# Reading side-chain swaps in a minibinder

The target is an NAD-dependent epimerase/dehydratase family protein from Falsigemmobacter.

Target sequence: MRGLSVLMVIGASGRTGQLMRDGAGGAPVIWTSRRGGAGLARWRPGDALPPLHGALVLSGVTSGPAEGYGENIRIAREAAQALAAASVPLCLYASTQAVYGRTADGGATETDLPCAPGAYGVSKLAAERVFLREFQGRSGRAVVLRLGNIAGADRLGRQVAEGRPLRLDRFPEGHGPERSYLAPACLWRLTLGLLQADARGAELPEVMNVSGARPVAMADILAAAGLTFAWRAAPEGAARRTTLSVARLAGVVPDLMPDSTPQALAAALRPPSRSLR

Starting binder: GLSKAQRKYLRAKIATQIDLDALNRWEASESDSLDPILDAFKAAVKVFALGADEDSDDDDEEFIF

Predicted structure:
Amino acid sequence: MRGLSVLMVIGASGRTGQLMRDGAGGAPVIWTSRRGGAGLARWRPGDALPPLHGALVLSGVTSGPAEGYGENIRIAREAAQALAAASVPLCLYASTQAVYGRTADGGATETDLPCAPGAYGVSKLAAERVFLREFQGRSGRAVVLRLGNIAGADRLGRQVAEGRPLRLDRFPEGHGPERSYLAPACLWRLTLGLLQADARGAELPEVMNVSGARPVAMADILAAAGLTFAWRAAPEGAARRTTLSVARLAGVVPDLMPDSTPQALAAALRPPSRSLR
Amino acid sequence: GLSKAQRKYLRAKIATQIDLDALNRWEASESDSLDPILDAFKAAVKVFALGADEDSDDDDEEFIF
Repeated sequence: MRGLSVLMVIGASGRTGQLMRDGAGGAPVIWTSRRGGAGLARWRPGDALPPLHGALVLSGVTSGPAEGYGENIRIAREAAQALAAASVPLCLYASTQAVYGRTADGGATETDLPCAPGAYGVSKLAAERVFLREFQGRSGRAVVLRLGNIAGADRLGRQVAEGRPLRLDRFPEGHGPERSYLAPACLWRLTLGLLQADARGAELPEVMNVSGARPVAMADILAAAGLTFAWRAAPEGAARRTTLSVARLAGVVPDLMPDSTPQALAAALRPPSRSLR
Repeated sequence: GLSKAQRKYLRAKIATQIDLDALNRWEASESDSLDPILDAFKAAVKVFALGADEDSDDDDEEFIF
């Protein structure tokens, strides 16, 4: 569309990318993967880039042995090198709440010490630093997006999609886990909002938590989806609430802050009901 | 259960799982090599392996996309 920003989404073949595409409709976005196909353009670092107003990098290793997560560091560098060399004005890197580890009751802030508890989280933390450094002294801007739970794409969403028996931890007060959640369609809308804010000359923080403003009980999401689950006793040391402060995000795109209701989040879940015939 | 001393040790062991000073030094350097970052990552993975309990599978997996 005339006057619309051209956005490229890199690494769109995974669950987050697929769910974002479903929510984007026919918007003028270039969705890519290393292999291409299934509605995705093929793009790899080293390939030509069209003129872009922005890019979102979703690329990453999300499964396999722990040492394999180190590839996230190389992936981030290669994407950043390509985007920085092309002077793409706004380059967004999809990182993760997992960089924080356990969060305080008020939620993790972007100034908290990142204490990632596992290999995925530490790989993404290192990848953030590599991504950001490629833009030092360059005209383009890099922004790290530390994503909360993405409905349909997180562990719960994967278990639902696979048709697994669902279990939630039950804590002594009788409640289940609460998390900062974002619907995939909202991630797409926030991505466009950040691009528009940058085009207006807004000052963007280098690192932002991205999620809905209010924590959501996982049990409420499942209930809204009509899905049953069993309780299990929460293991010692399990956190009932793992949440993010989204104050930085709200400062940049206050009119786009999602109301992550259980119903909106449940719409992203993909149970395999048709596959059981 | 774990003693008070054992819990304190485990908390310290998991509080900073990657050498943040190594990341900061690399970020400030002019080096084009990823080796210092990759070495910091490998060291963190070894720490996870040494401190492993069989229930650590829900640490990161919830947030992988």

All structures and outcomes are computed rather than measured, with each swap's effect inferred from a predicted interface.

## Leu23 to Trp, Asp32 to Tyr, Ile37 to Gln, Asp57 to Trp

How does the starting binder, our template, respond to added aromatics and a glutamine?

Prediction: This mutant is expected to be a far weaker binder. No reliable pose emerges. Losing Asp32's salt bridge to target Arg77, or Ile37's packing against target Ile73 and Val130, may contribute.

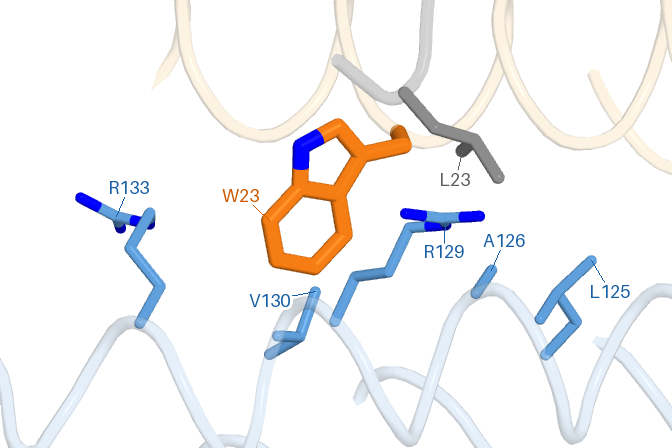
Leu23 to Trp near target Arg129 and Val130, with the old side chain gray, the new orange and target residues blue. The close-ups each come from a single predicted structure, whose polar contacts are dashed; a bond that most other predictions lack is treated as absent in the text.

## Phe48 to Leu, Asp53 to Asn, Glu62 to Asp, Ile64 to Lys

What follows from conservative swaps plus a lysine in the binder's tail?

Prediction: Predicted binding is essentially unchanged, so the template stays. Leu48 keeps only Gly118 of Phe48's target contacts, but Lys64 adds hydrogen bonds to target Thr62, Tyr69 and Arg158, perhaps compensating. Asp62 preserves the salt bridge to target Arg179, and position 53 makes no lasting contact.

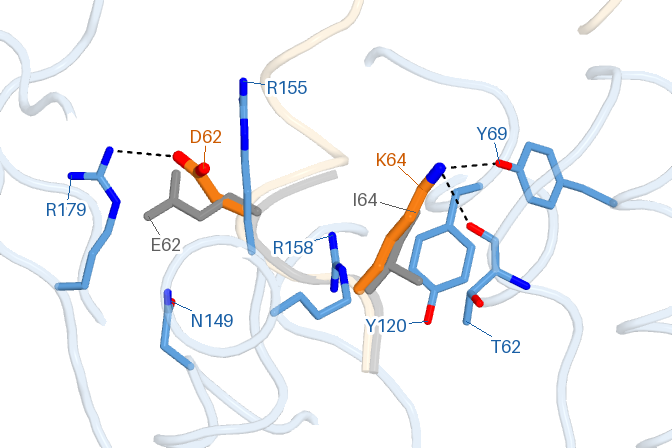
Ile64 to Lys and Glu62 to Asp near target Thr62, Tyr69 and Arg179.

## Leu23 to Glu, Trp26 to Glu, Phe48 to Thr, Asp57 to Trp

Do glutamates suit positions facing target arginines?

Prediction: These swaps are expected to reduce affinity sharply. The mutant cannot be placed with confidence. In the template, Leu23 and Trp26 rest against target Arg129 and Arg133, whose long side chains may need nonpolar cover more than an opposite charge.

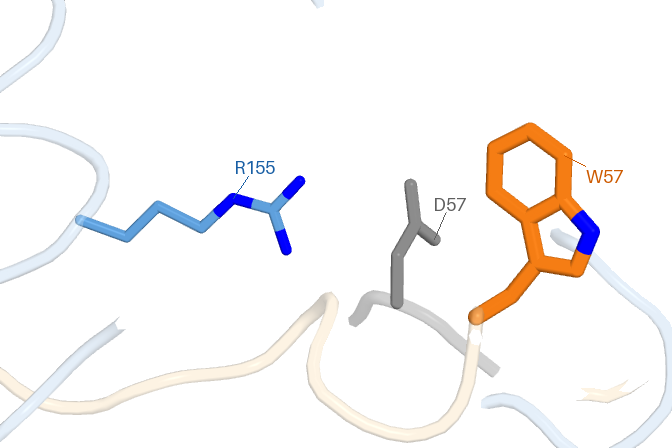
Asp57 to Trp, shown with target Arg155.

## Leu20 to Val, Leu23 to Glu, Asp32 to Glu, Phe63 to Trp

What if Glu23 accompanies swaps that mainly alter size?

Prediction: Predicted affinity is much lower. The pose is unresolved. Leu23's packing on target Arg129 is again at stake, as are Leu20's contact with target Leu113 and the reach of Asp32's salt bridge.

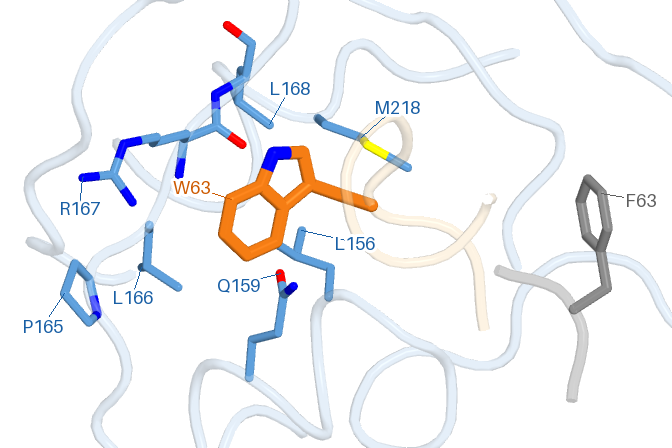
Phe63 to Trp, overlaid on the template's pose, near target Leu156 and Met218.

## Leu34 to Arg, Phe41 to Asn, Asp58 to Leu, Asp60 to Glu

Can the binder's second helix present a more polar face?

Prediction: Predicted binding is greatly reduced. The binder finds no dependable position. Leu34 and Phe41 both cover target Ile73 in the template, a job polar side chains probably do poorly, and Arg34 may repel target Arg74 and Arg77.

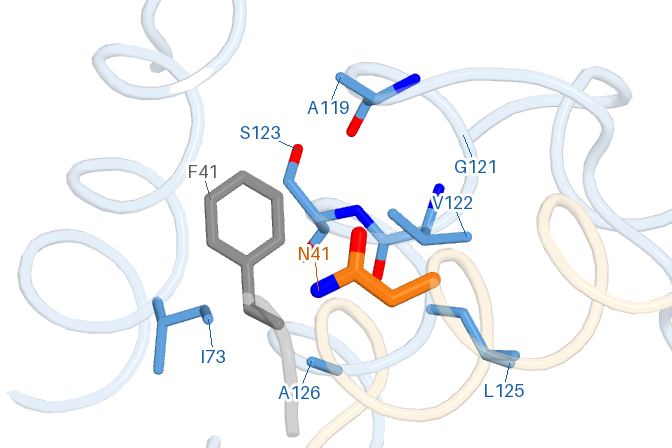
Phe41 to Asn, overlaid on the template's pose, near target Ile73 and Val122.

## Leu20 to Pro, Leu23 to Phe, Ile37 to Arg, Phe65 to Gly

What happens when both helices and the last residue change?

Prediction: A far weaker binder is expected. Its placement is uncertain. Proline may disrupt the first helix, Arg37 brings charge toward target Ile73 and Val130, and Gly65 lacks the ring that met target Thr16 and Leu147.

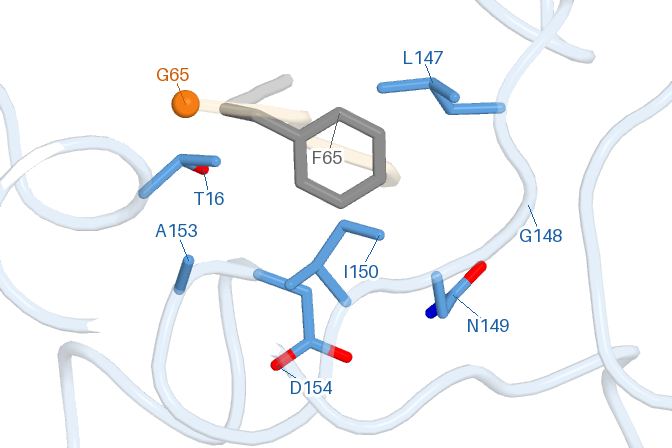
Phe65 to Gly near target Thr16 and Leu147.

## Phe63 to Tyr

Does a hydroxyl on this tail ring matter?

Prediction: Predicted affinity is about the same, and the swap is not kept. Phe63 lies against target Gln97, Ala98, Asn149 and Thr242. Tyr63 instead hydrogen-bonds to target Tyr69, apparently an even trade.

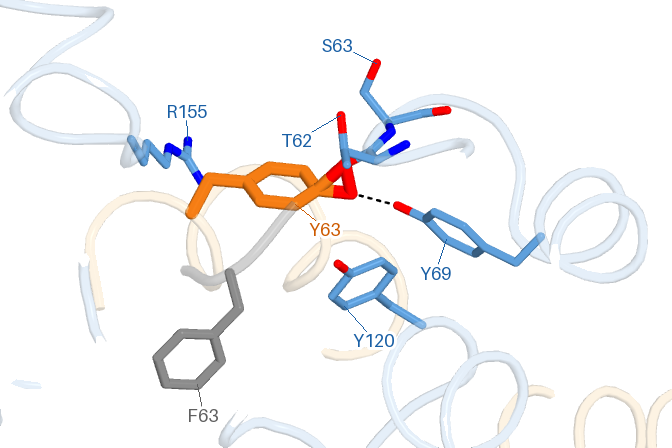
Phe63 to Tyr near target Tyr69 and Tyr120, with the template overlaid on the new pose.

## Leu20 to Asn, Trp26 to Gln, Ile37 to Asn, Glu61 to Trp

How do amides on the helices and a tryptophan in the tail fare?

Prediction: Affinity is expected to fall steeply. No convincing complex forms. Glu61 only grazes the target, so suspicion falls on the lost nonpolar packing, including that of Trp26 and Ile37 around target Val130.

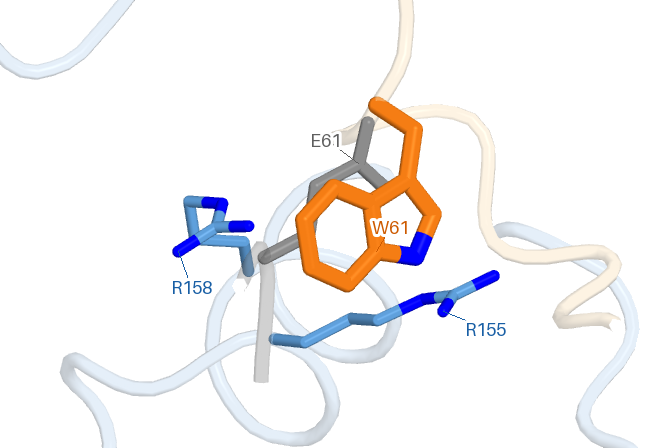
Glu61 to Trp, overlaid on the template's pose, near target Arg155 and Arg158.

## Phe63 to Ala

What does removing this ring do?

Prediction: Predicted binding is roughly unchanged, and the template keeps Phe63. Ala63 merely brushes target Thr96 and Gln97. The pose shifts, and the binder loses Ser29's hydrogen bonds to target Arg133 and Glu62's salt bridge to target Arg179. The contacts do not explain this tolerance.

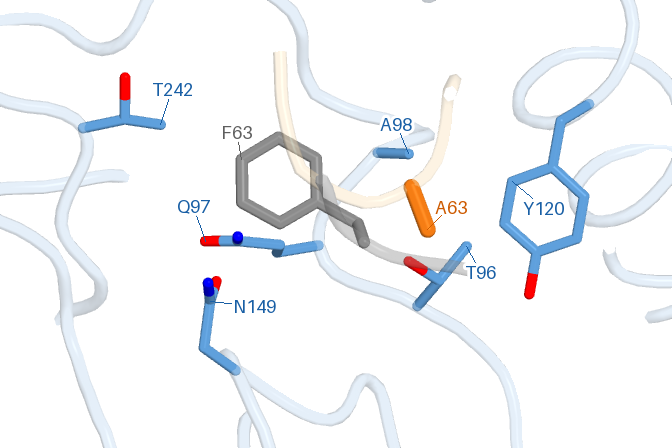
Phe63 to Ala near target Thr96, Gln97 and Asn149.

## Asn24 to Phe, Leu34 to Ala, Asp58 to Asn, Glu61 to Lys

What comes of resizing helix residues while making the tail less acidic?

Prediction: This combination is expected to reduce affinity greatly. With no trustworthy pose, causes are tentative: Phe24 cannot keep the hydrogen bond to target Arg129, Ala34 offers target Val130 less surface, and Lys61 may repel target Arg155 and Arg158.

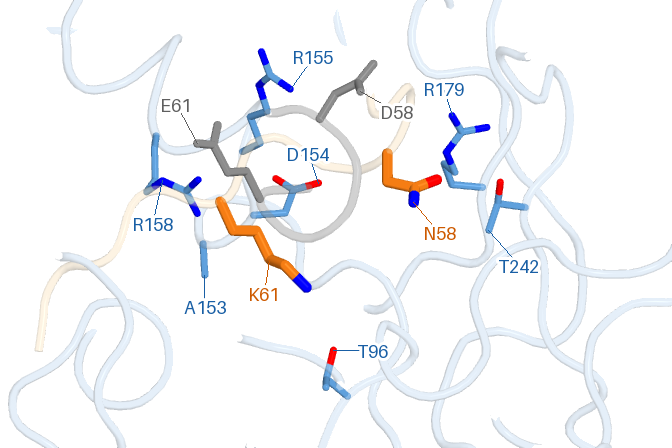
Glu61 to Lys and Asp58 to Asn, overlaid on the template's pose, near target Arg155 and Arg158.

## Thr16 to Ile, Leu20 to Met, Trp26 to Val, Phe41 to Ile

Are nonpolar side chains interchangeable on the helices?

Prediction: Predicted affinity is far lower. The binding mode is unclear. Short, branched side chains may not reach where Trp26 meets target Val130 and Arg133, or where Phe41 sits between target Gly70 and Val122.

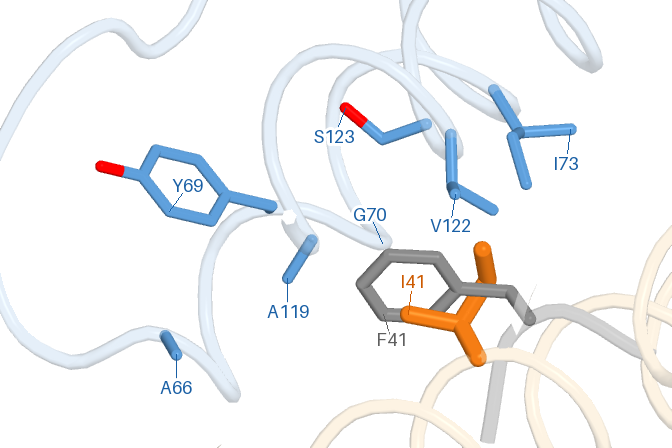
Phe41 to Ile near target Gly70, Ile73 and Val122.

## Trp26 to Tyr, Leu34 to His, Phe48 to Asn, Ile64 to Thr

How do more polar residues serve at these packing positions?

Prediction: The mutant is expected to bind much more weakly. It settles into no clear pose. Several nonpolar contacts probably suffer together, including those of Trp26 and Leu34 with target Val130 and of Phe48 with target Pro117.

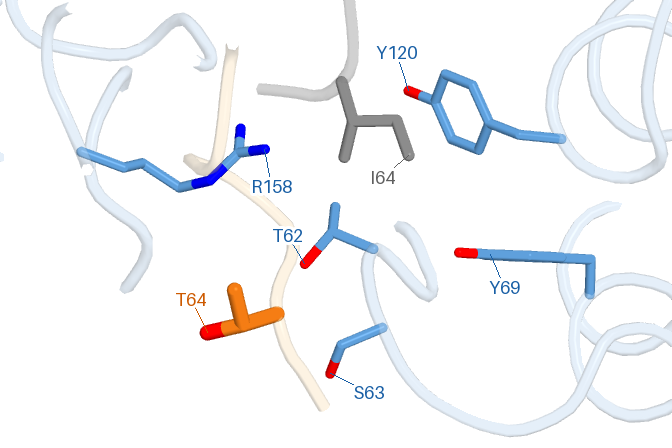
Ile64 to Thr, overlaid on the template's pose, near target Thr62 and Tyr120.

## Phe41 to Trp

Is there room for a larger ring on the second helix?

Prediction: This swap is expected to enhance affinity greatly, and the mutant becomes the template. Trp41 keeps Phe41's contacts and also reaches target Ala66, suggesting a fuller fit. Elsewhere, binder Tyr9 and Ala12 meet target Cys115, binder Asp19 replaces Ile18 against target Val122, and binder Ser29 loses its hydrogen bonds.

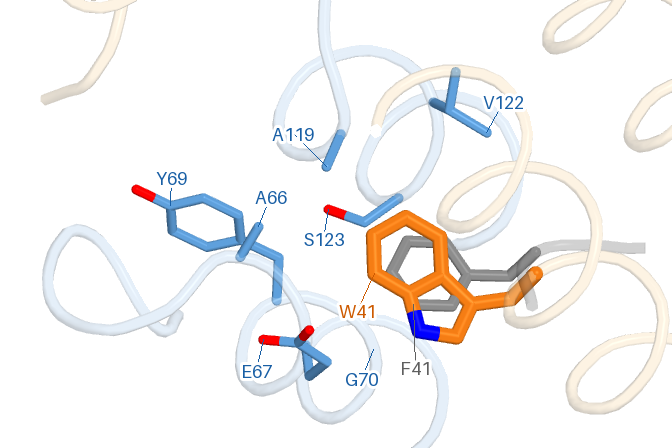
Phe41 to Trp near target Ala66, Gly70 and Val122.

## Ser31 to Trp, Leu34 to Lys, Phe48 to Gln, Glu62 to Trp

How does the new template take bulkier loops and a more polar second helix?

Prediction: Predicted binding is sharply reduced. No pose is well supported. Lys34 may repel target Arg74 and Arg77, Gln48 gives up an aromatic packing surface, and Trp62 cannot form a salt bridge with target Arg179.

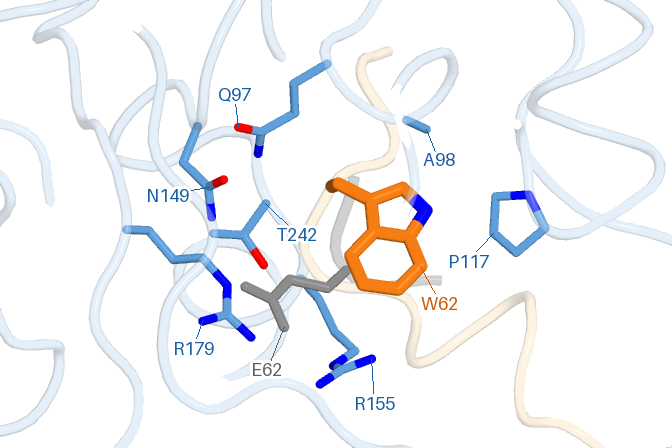
Glu62 to Trp near target Arg155 and Arg179.

## Asp19 to Ile, Trp41 to Phe, Ile64 to Lys, Phe65 to Ile

What if Phe41 returns alongside Lys64 and new isoleucines?

Prediction: Predicted binding is improved, making this the template. Ile19 touches target Ala126 as well as Val122, a nonpolar patch that plausibly suits it better than aspartate. Phe41 gives up target Ala66, which binder Val45 now covers. Lys64 hydrogen-bonds to target Tyr69 and the Thr62 backbone, while Ile65 nestles against target Ala94 and Leu147. No single swap can take the credit.

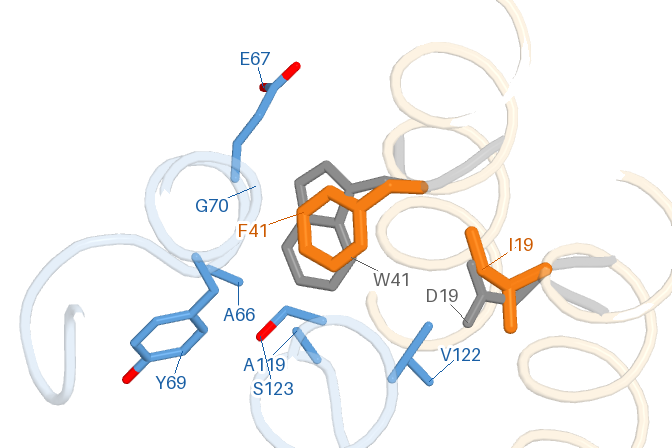
Trp41 to Phe and Asp19 to Ile, shown with target Ala66, Gly70 and Val122.

## Glu30 to Gln

Does this charge between the helices matter?

Prediction: Affinity is expected to stay level, and the template stands. Glu30 only skims target Arg133, and Gln30 is similarly peripheral beside target Arg133 and Gln136, so little seems at stake.

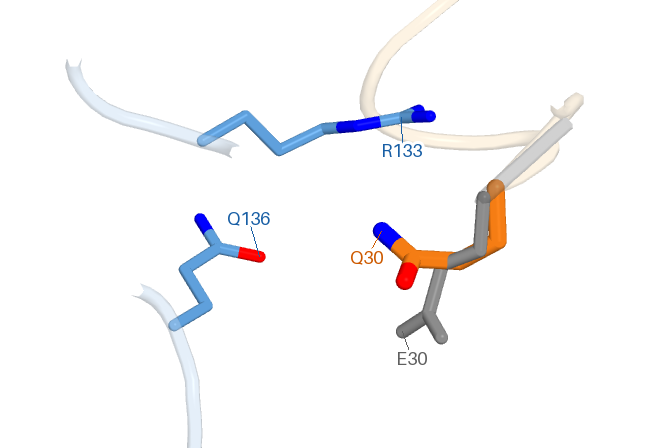
Glu30 to Gln near target Arg133 and Gln136.

## Glu27 to Lys

What does reversing a charge on the first helix do?

Prediction: Predicted binding is about unchanged, and Glu27 stays. Its salt bridge to target Arg129 disappears in the mutant, as does binder Asn24's hydrogen bond, and Lys27 scarcely reaches target Gln136. These polar links may simply contribute little.

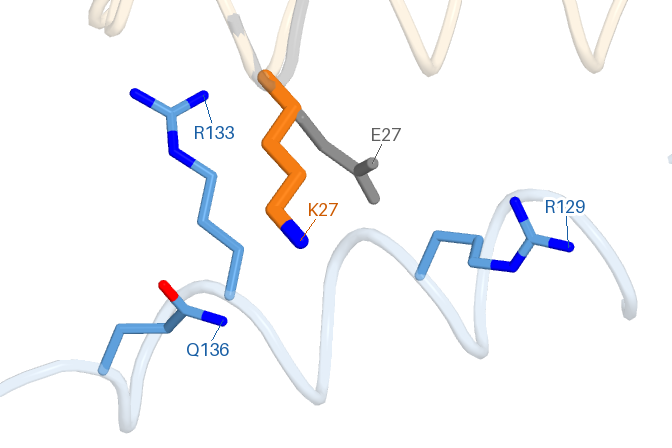
Glu27 to Lys near target Arg129, Arg133 and Gln136.

## What this target wants from a binder

The best design differs from the start by Asp19 to Ile, Ile64 to Lys and Phe65 to Ile. Its interface is confidently modelled, and it is expected to be a far stronger binder.

Final binder: GLSKAQRKYLRAKIATQIILDALNRWEASESDSLDPILDAFKAAVKVFALGADEDSDDDDEEFKI

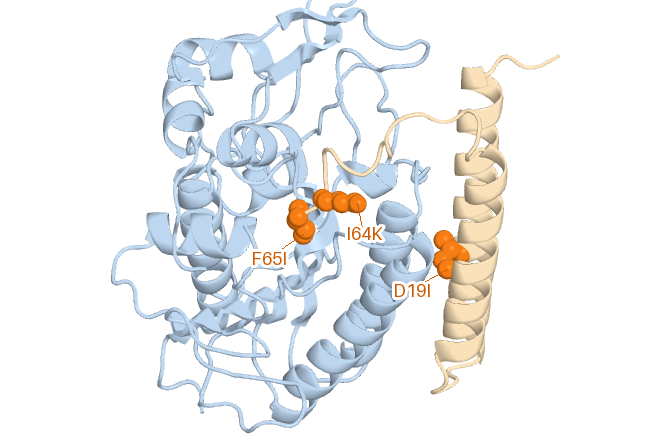
The final complex, target pale blue and binder pale orange, with side chains that differ from the start as orange spheres.

The predictions favor a broad nonpolar face on the binder's helices. Ile19, Leu23 and Trp26 follow the target helix from Val122 to Arg133, while Leu34, Ile37 and Leu38 cover the area around target Ile73. Position 41 appears to want an aromatic ring. Tryptophan gives the only predicted gain isolated to one swap, although the best design has phenylalanine, and Trp41 is untested alongside its other swaps. Binder Phe48 covers target Pro117 and its neighbors, with leucine tolerated in one combination.

In the tail, the favored design uses Asp60 to hydrogen-bond to the target backbone around Tyr120, and Glu61 and Glu62 to pair with target Arg155, Arg158 and Arg179. Binder Lys64 supplies hydrogen bonds and Ile65 nonpolar packing. Binder positions 27 and 30 look permissive, and 63 accepts tyrosine or alanine.

The predictions argue against shrinking the helical face or making it polar or charged. Every mutant altering binder Leu20, Leu23, Trp26, Leu34 or Ile37 has far lower predicted affinity, but those swaps always come in groups, so the warning applies to the face as a whole more firmly than to any one residue.